Mutational analysis of a nanobody designed against a transcriptional repressor

The target was a transcriptional repressor from Actinomycetota, possibly a single domain of the protein. The binding site combined a helical face with neighboring strands and loops.

Target sequence: MTASGRRPTRQQAAVVAYLGETGDFVSAQELHARMRAAGNSIGLATVYRSLAALATEGALDVLRTDDGEAVYRQCSTDHHHHLVCRTCGRTVEVAGPTVETWAERVAGEHGFRDVRHTVEIVGTCATC

Starting nanobody (VHH) sequence: EVQLVESGGGLVQAGGSLRLSCVASGIGSNINAMAWYRQPPGNERDWVATIIDDKLDYADSVKGRFTVSRDNAKNTLYLQMNSLEPEDTATYYCWDMRKNIWGQGTLVTVSS

All structures and effects on binding were computed, not measured, and may be mistaken. Residues are numbered sequentially along each chain, not by an antibody scheme.

In the starting model, binder A33 (CDR1), I52 (CDR2), W95 and M97 (CDR3) gathered around Y48 on the target helix. Binder residues 98 to 100, also in CDR3, formed backbone hydrogen bonds with target R64 and A70 in the strands. Each design was made from, and compared with, the best one so far, called the parent. All mutations were in the binder.

Design 1. The M97T/R98W variant may well bind the target far less tightly than the parent, according to the prediction. Binder M97 had packed against target A45 and Y48, while R98 touched Y48, formed a salt bridge with E69 and paired backbones with A70. The variant had no reliable pose. Lost hydrophobic packing or lost charge could have been responsible.

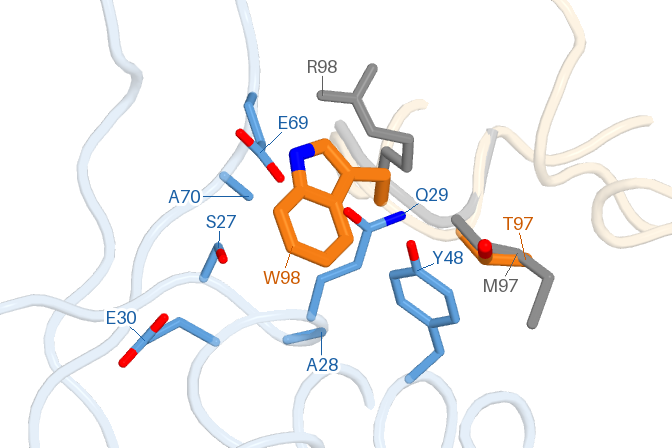
M97T/R98W overlaid on the parent's pose near target Y48, E69 and A70, with old side chains gray, new ones orange and target residues blue. Only one of the repeated predictions is pictured each time, with dashes for its possible hydrogen bonds; only those that persist from model to model count as bonds in the text.

Design 2. Predicted binding to the target under I52L was impaired. Binder I52 had rested on target A45 and Y48, and the leucine variant could not be placed with confidence. Because the two residues are equal in size and similarly hydrophobic, the branching of the side chain probably mattered.

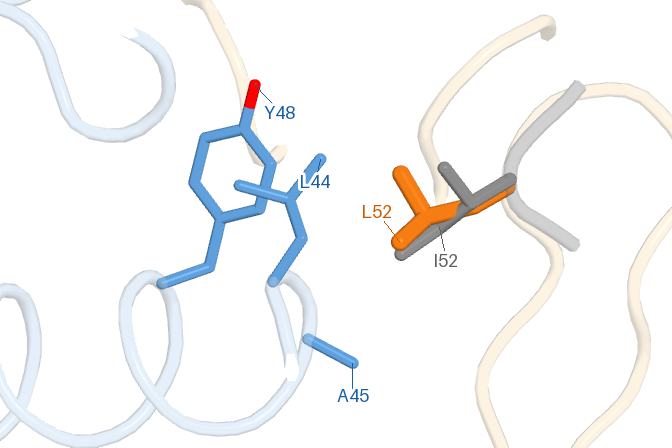
I52L beside target L44, A45 and Y48.

Design 3. N100T/I101T was computed to be strongly unfavorable for binding. Binder N100 had made a backbone hydrogen bond to target R64, which I101 only grazed. No dependable complex emerged. Threonine can make the same backbone bond, so these contacts did not readily explain the loss.

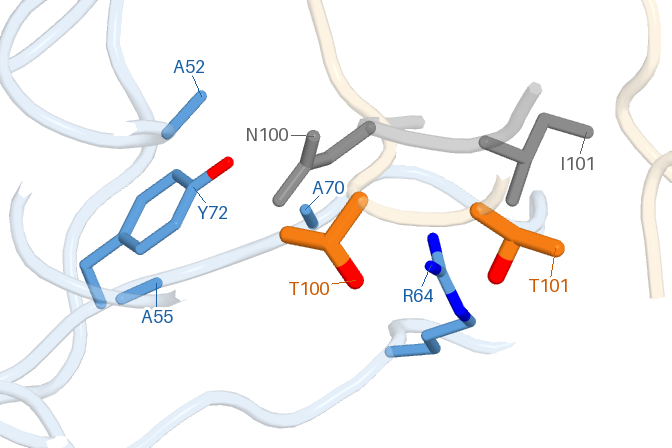
N100T/I101T overlaid on the parent's pose near target R64, A70 and Y72.

Design 4. The modelled interaction between the target and the W95Q/R98M variant suffered. Binder W95 had covered target Y48, R49 and A52, whereas Q95 scarcely reached A52. M98 kept the Y48 contact and the A70 backbone bond but lost the E69 salt bridge. Elsewhere, binder W47 gained packing on target R49, and binder M97 left target A45. Removing the aromatic ring, the charge or both may have been costly.

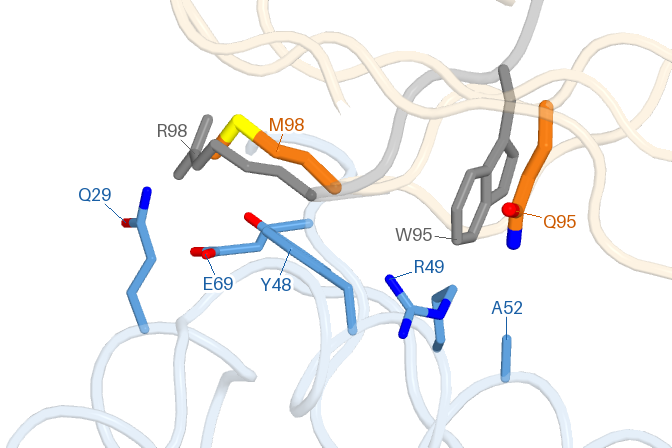
W95Q/R98M with target Y48, R49, A52 and E69.

Design 5. Checked in silico, I52W/M97L looked like a major downgrade. Both original residues had lain against target A45 and Y48, and the variant found no convincing position. Tryptophan may have fitted poorly where even leucine was disfavored, although M97L could also have contributed.

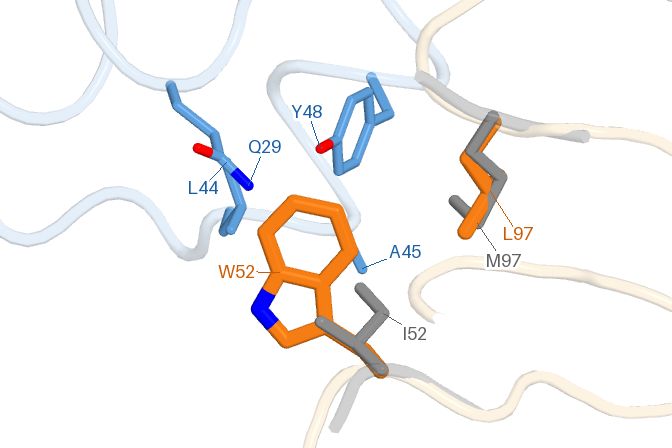
I52W/M97L superimposed on the parent's pose beside target L44, A45 and Y48.

Design 6. The computed verdict on R98W/I101L was greatly reduced binding. Binder R98 had paired with target E69, while I101 made only slight contact with target R64. The new contacts could not be assigned. As in design 1, tryptophan removed a positive charge beside an acidic residue, a plausible cause that was not tested alone.

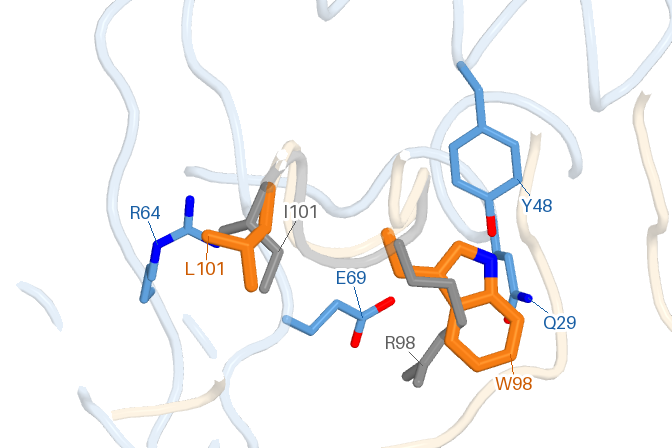
R98W/I101L overlaid on the parent's pose near target Y48, R64 and E69.

Design 7. The W95Y/R98M/K99E variant was predicted to bind the target much less tightly than the parent. The mutations shrank the ring on the target helix, removed the partner of target E69 and reversed the charge of binder K99, which had packed on target G68. The pose became uncertain. A more negative CDR3 may have been repelled by target D67 and E69.

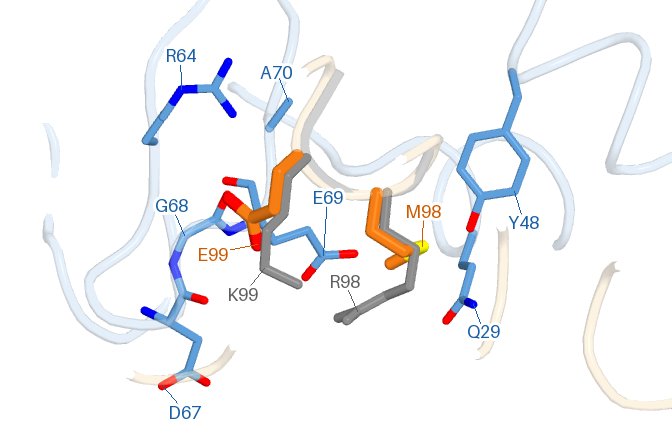
R98M and K99E superimposed on the parent's pose near target D67, G68 and E69.

Design 8. Modelled binding under G28L/K99W was severely impaired. Binder G28, in CDR1, had brushed target D67, and K99 had contacted G68 and made a backbone bond to R64. No trustworthy pose remained. Added bulk at either position may have crowded this part of the target.

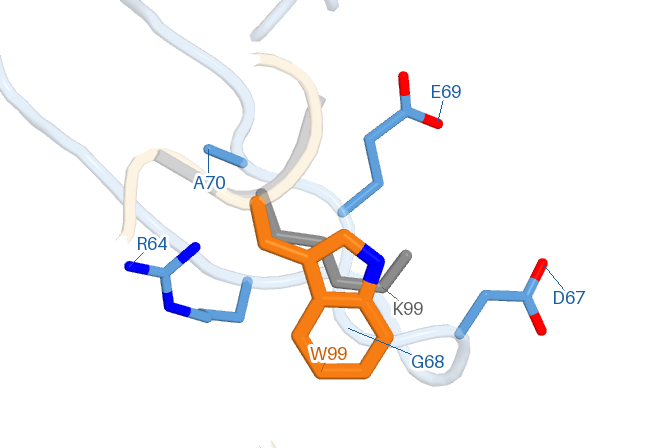
K99W with target R64, D67, G68 and E69.

Design 9. W95Y/K99M/N100H was predicted to be favorable for binding, and the variant became the parent. Binder Y95 packed only on target A52, M99 retained the lysine's contacts, and H100 added packing on target V62 while keeping its backbone bond to R64. In the binder framework, E44 gained a salt bridge with target R6 and W47 met target R49. Binder M97 and R98 lost their packing on target A45 and Y48, respectively. The broader footprint may have outweighed these losses, but no single mutation could be credited.

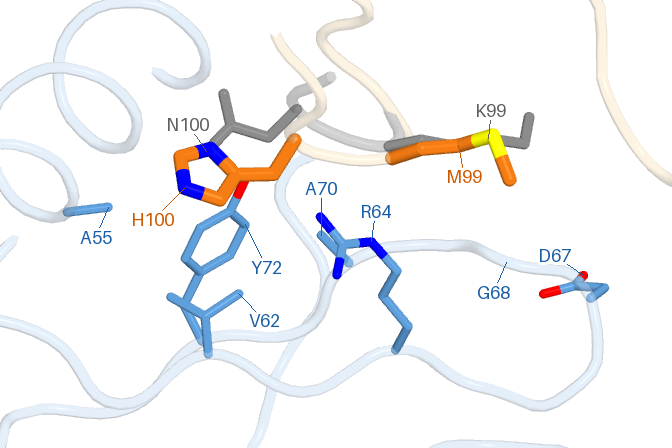
K99M and N100H among target V62, R64, G68 and Y72.

Design 10. The predicted interaction between the target and the D57N variant suffered badly. Binder D57, in CDR2, had no persistent contact with the target, yet replacing its acid with an amide left the complex poorly defined. The contacts offered no explanation.

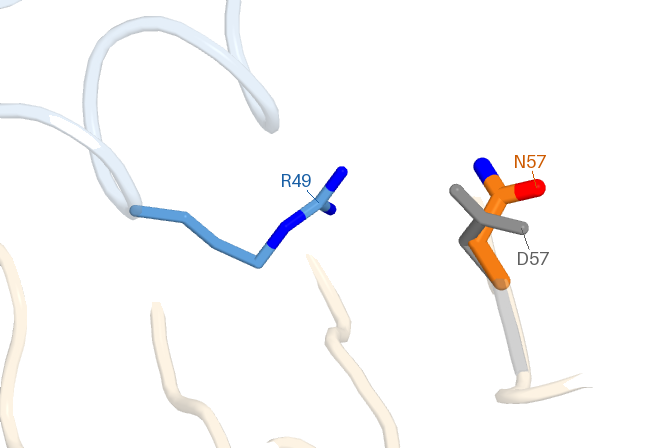
D57N overlaid on the parent's pose, with target R49.

Design 11. Evaluated in silico, I52M/M99R/I101V looked like a downgrade. Binder M52 still packed on target L44, A45 and Y48, and R99 preserved the contacts with R64 and G68. The shorter V101 only grazed target R64, against which I101 had packed in this parent. Binder R98 exchanged a salt bridge, by now with target D67, for a hydrogen bond to target Q29. Either the thinner packing or the lost ion pair could account for the decline.

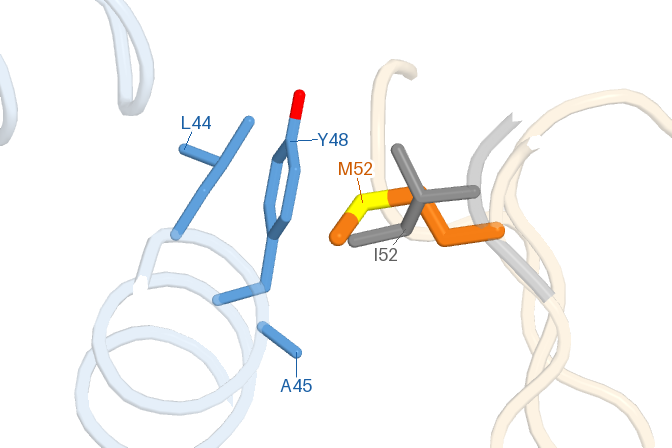
I52M beside target L44, A45 and Y48.

Design 12. The verdict on M99E was sharply reduced predicted binding. Binder M99 had lain against target G68, and the glutamate variant had no credible placement. This single mutation supported the inference from design 7 that a negative charge is poorly tolerated near target D67 and E69.

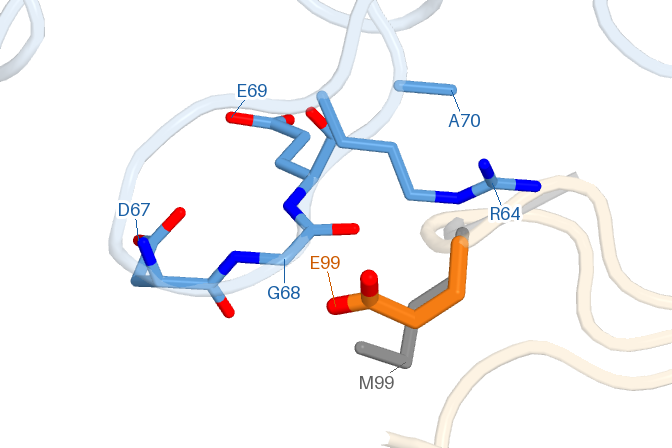
M99E superimposed on the parent's pose near target D67, G68 and E69.

Design 13. The A33I/R98D variant was expected to bind the target far less tightly than the parent. Binder A33 had only skimmed target Y48, while R98 engaged D67, E69 and the A70 backbone. The variant's position was unresolved. Aspartate probably turned an attraction into a repulsion, though the larger residue at 33 may also have interfered.

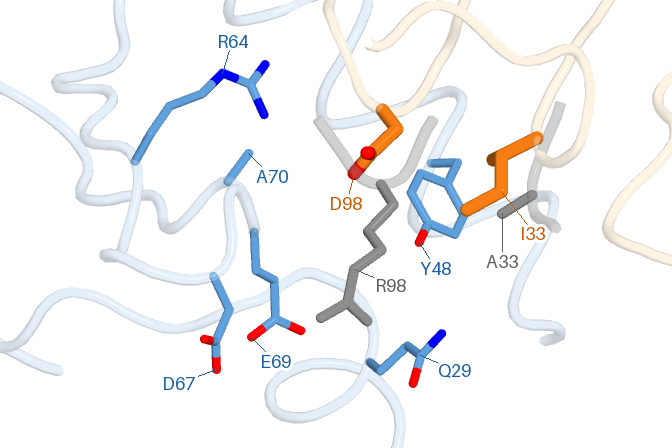
A33I/R98D with target Y48, D67, E69 and A70.

Design 14. Computed binding under R98I was heavily impaired. Isoleucine could not reproduce the arginine's salt bridge with target D67, and no reliable arrangement was found. This design isolated position 98 and suggested that hydrophobic bulk could not replace the reach and charge of arginine.

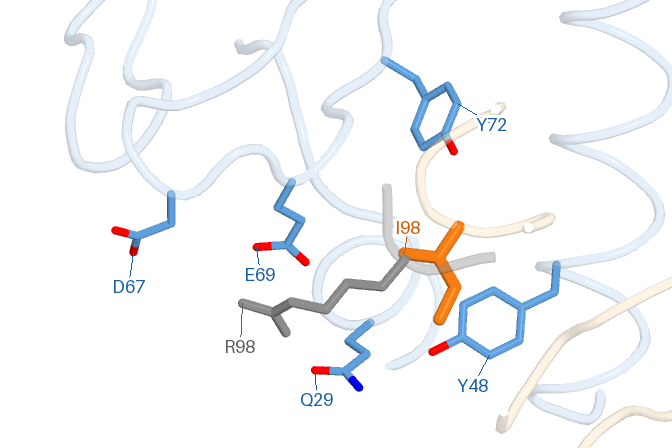
R98I near target Y48, D67 and E69.

Design 15. I31D/A33P was favorable for modelled binding, and both mutations were carried forward. Binder P33 packed against target Y48, which alanine had scarcely touched in the parent. Position 31 made no lasting contact before or after. Proline rings often sit well on aromatic faces, making A33P the likelier contributor, but the two mutations were not separated.

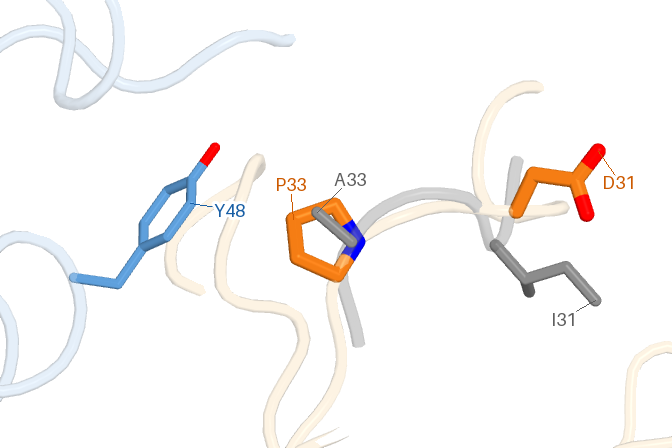
I31D/A33P with target Y48.

Design 16. The computed interaction between the target and the R98L/H100I variant suffered greatly. Binder R98 had paired with target D67, and H100 had packed on target V62. The variant could not be positioned reliably. Losing arginine may have been sufficient, given design 14, so the effect of H100I remained unclear.

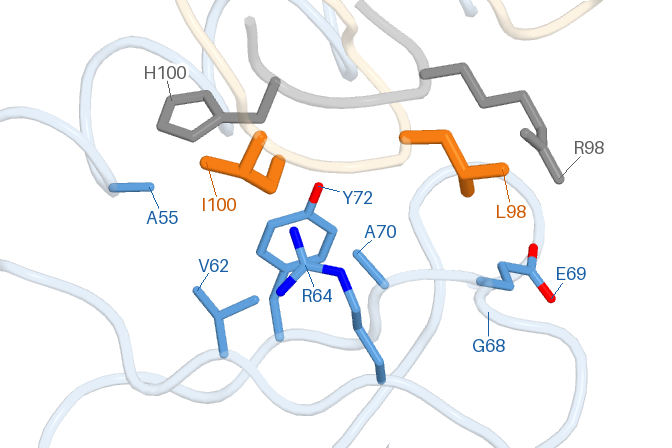
R98L/H100I among target V62, R64, E69 and Y72.

Design 17. Checked in silico, T50P/Y95F/H100F looked like a step down. Binder F100 kept the contacts with target V62 and R64 and added packing on A52, A55 and Y72, while F95 stayed on A52. Binder position 50, in CDR2, traded a glancing contact with target R49 for one with A45. The extra packing thus brought no net gain. Proline may have strained the binder's strand, or position 100 may have preferred a polar ring.

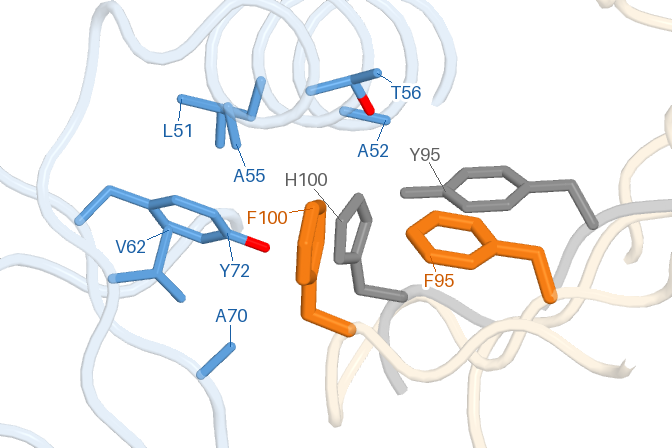
Y95F and H100F with target A52, A55, V62 and Y72.

Design 18. The verdict on Y95F alone was improved predicted binding, and the mutation was retained. Binder F95 packed on target A52 as tyrosine had, and binder H100 gained a hydrogen bond to target Y72. Removing the hydroxyl may have suited the nonpolar contact and let the histidine settle. The result pointed to T50P, H100F or both as the liability in design 17.

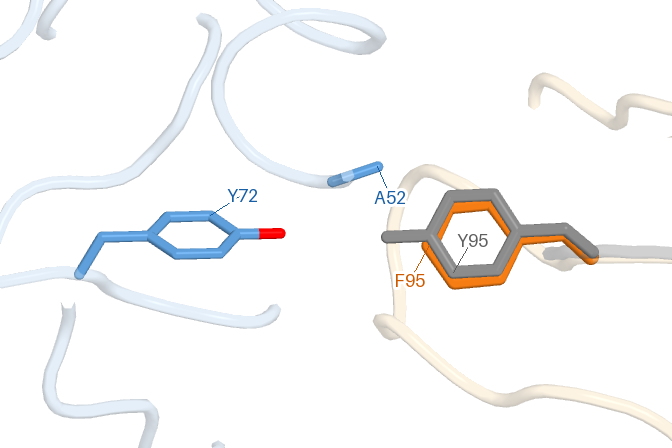
Y95F beside target A52 and Y72.

Design 18 was the best overall and carried I31D/A33P/W95F/K99M/N100H relative to the start. It was predicted to bind far better than the starting nanobody, and its interface was modelled with confidence.

Final nanobody sequence: EVQLVESGGGLVQAGGSLRLSCVASGIGSNDNPMAWYRQPPGNERDWVATIIDDKLDYADSVKGRFTVSRDNAKNTLYLQMNSLEPEDTATYYCFDMRMHIWGQGTLVTVSS

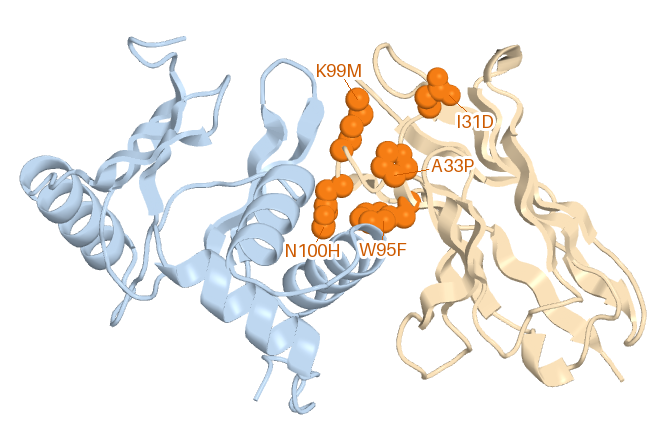
The whole final complex, with the target pale blue, the binder pale orange and side chains that differ from the start as orange spheres.

The predictions favor a binder that packs closely on the target helix while CDR3 hydrogen-bonds through its backbone to target R64 and A70. On the helix, they favor isoleucine at binder position 52 against target A45 and Y48, and phenylalanine over tyrosine at 95 against target A52. Binder M97 and P33, the latter introduced together with D31, complete the nonpolar surround of target Y48.

Along the strands, the predictions favor arginine at binder position 98 beside target D67 and E69, as every design that replaced it fared worse. The best combination also has an uncharged methionine at 99 over target G68, a histidine at 100 that packs on target V62 and hydrogen-bonds to Y72, and isoleucine at 101 against target R64. Binder framework residues E44 and W47 extend the interface to target R6 and R49. The clearest changes to avoid are loss of R98, an acid at 99, leucine at 52 and, for reasons the contacts leave open, D57N. Tryptophan at 52 or 99 and proline at 50 are also suspect, although they appeared only alongside other mutations.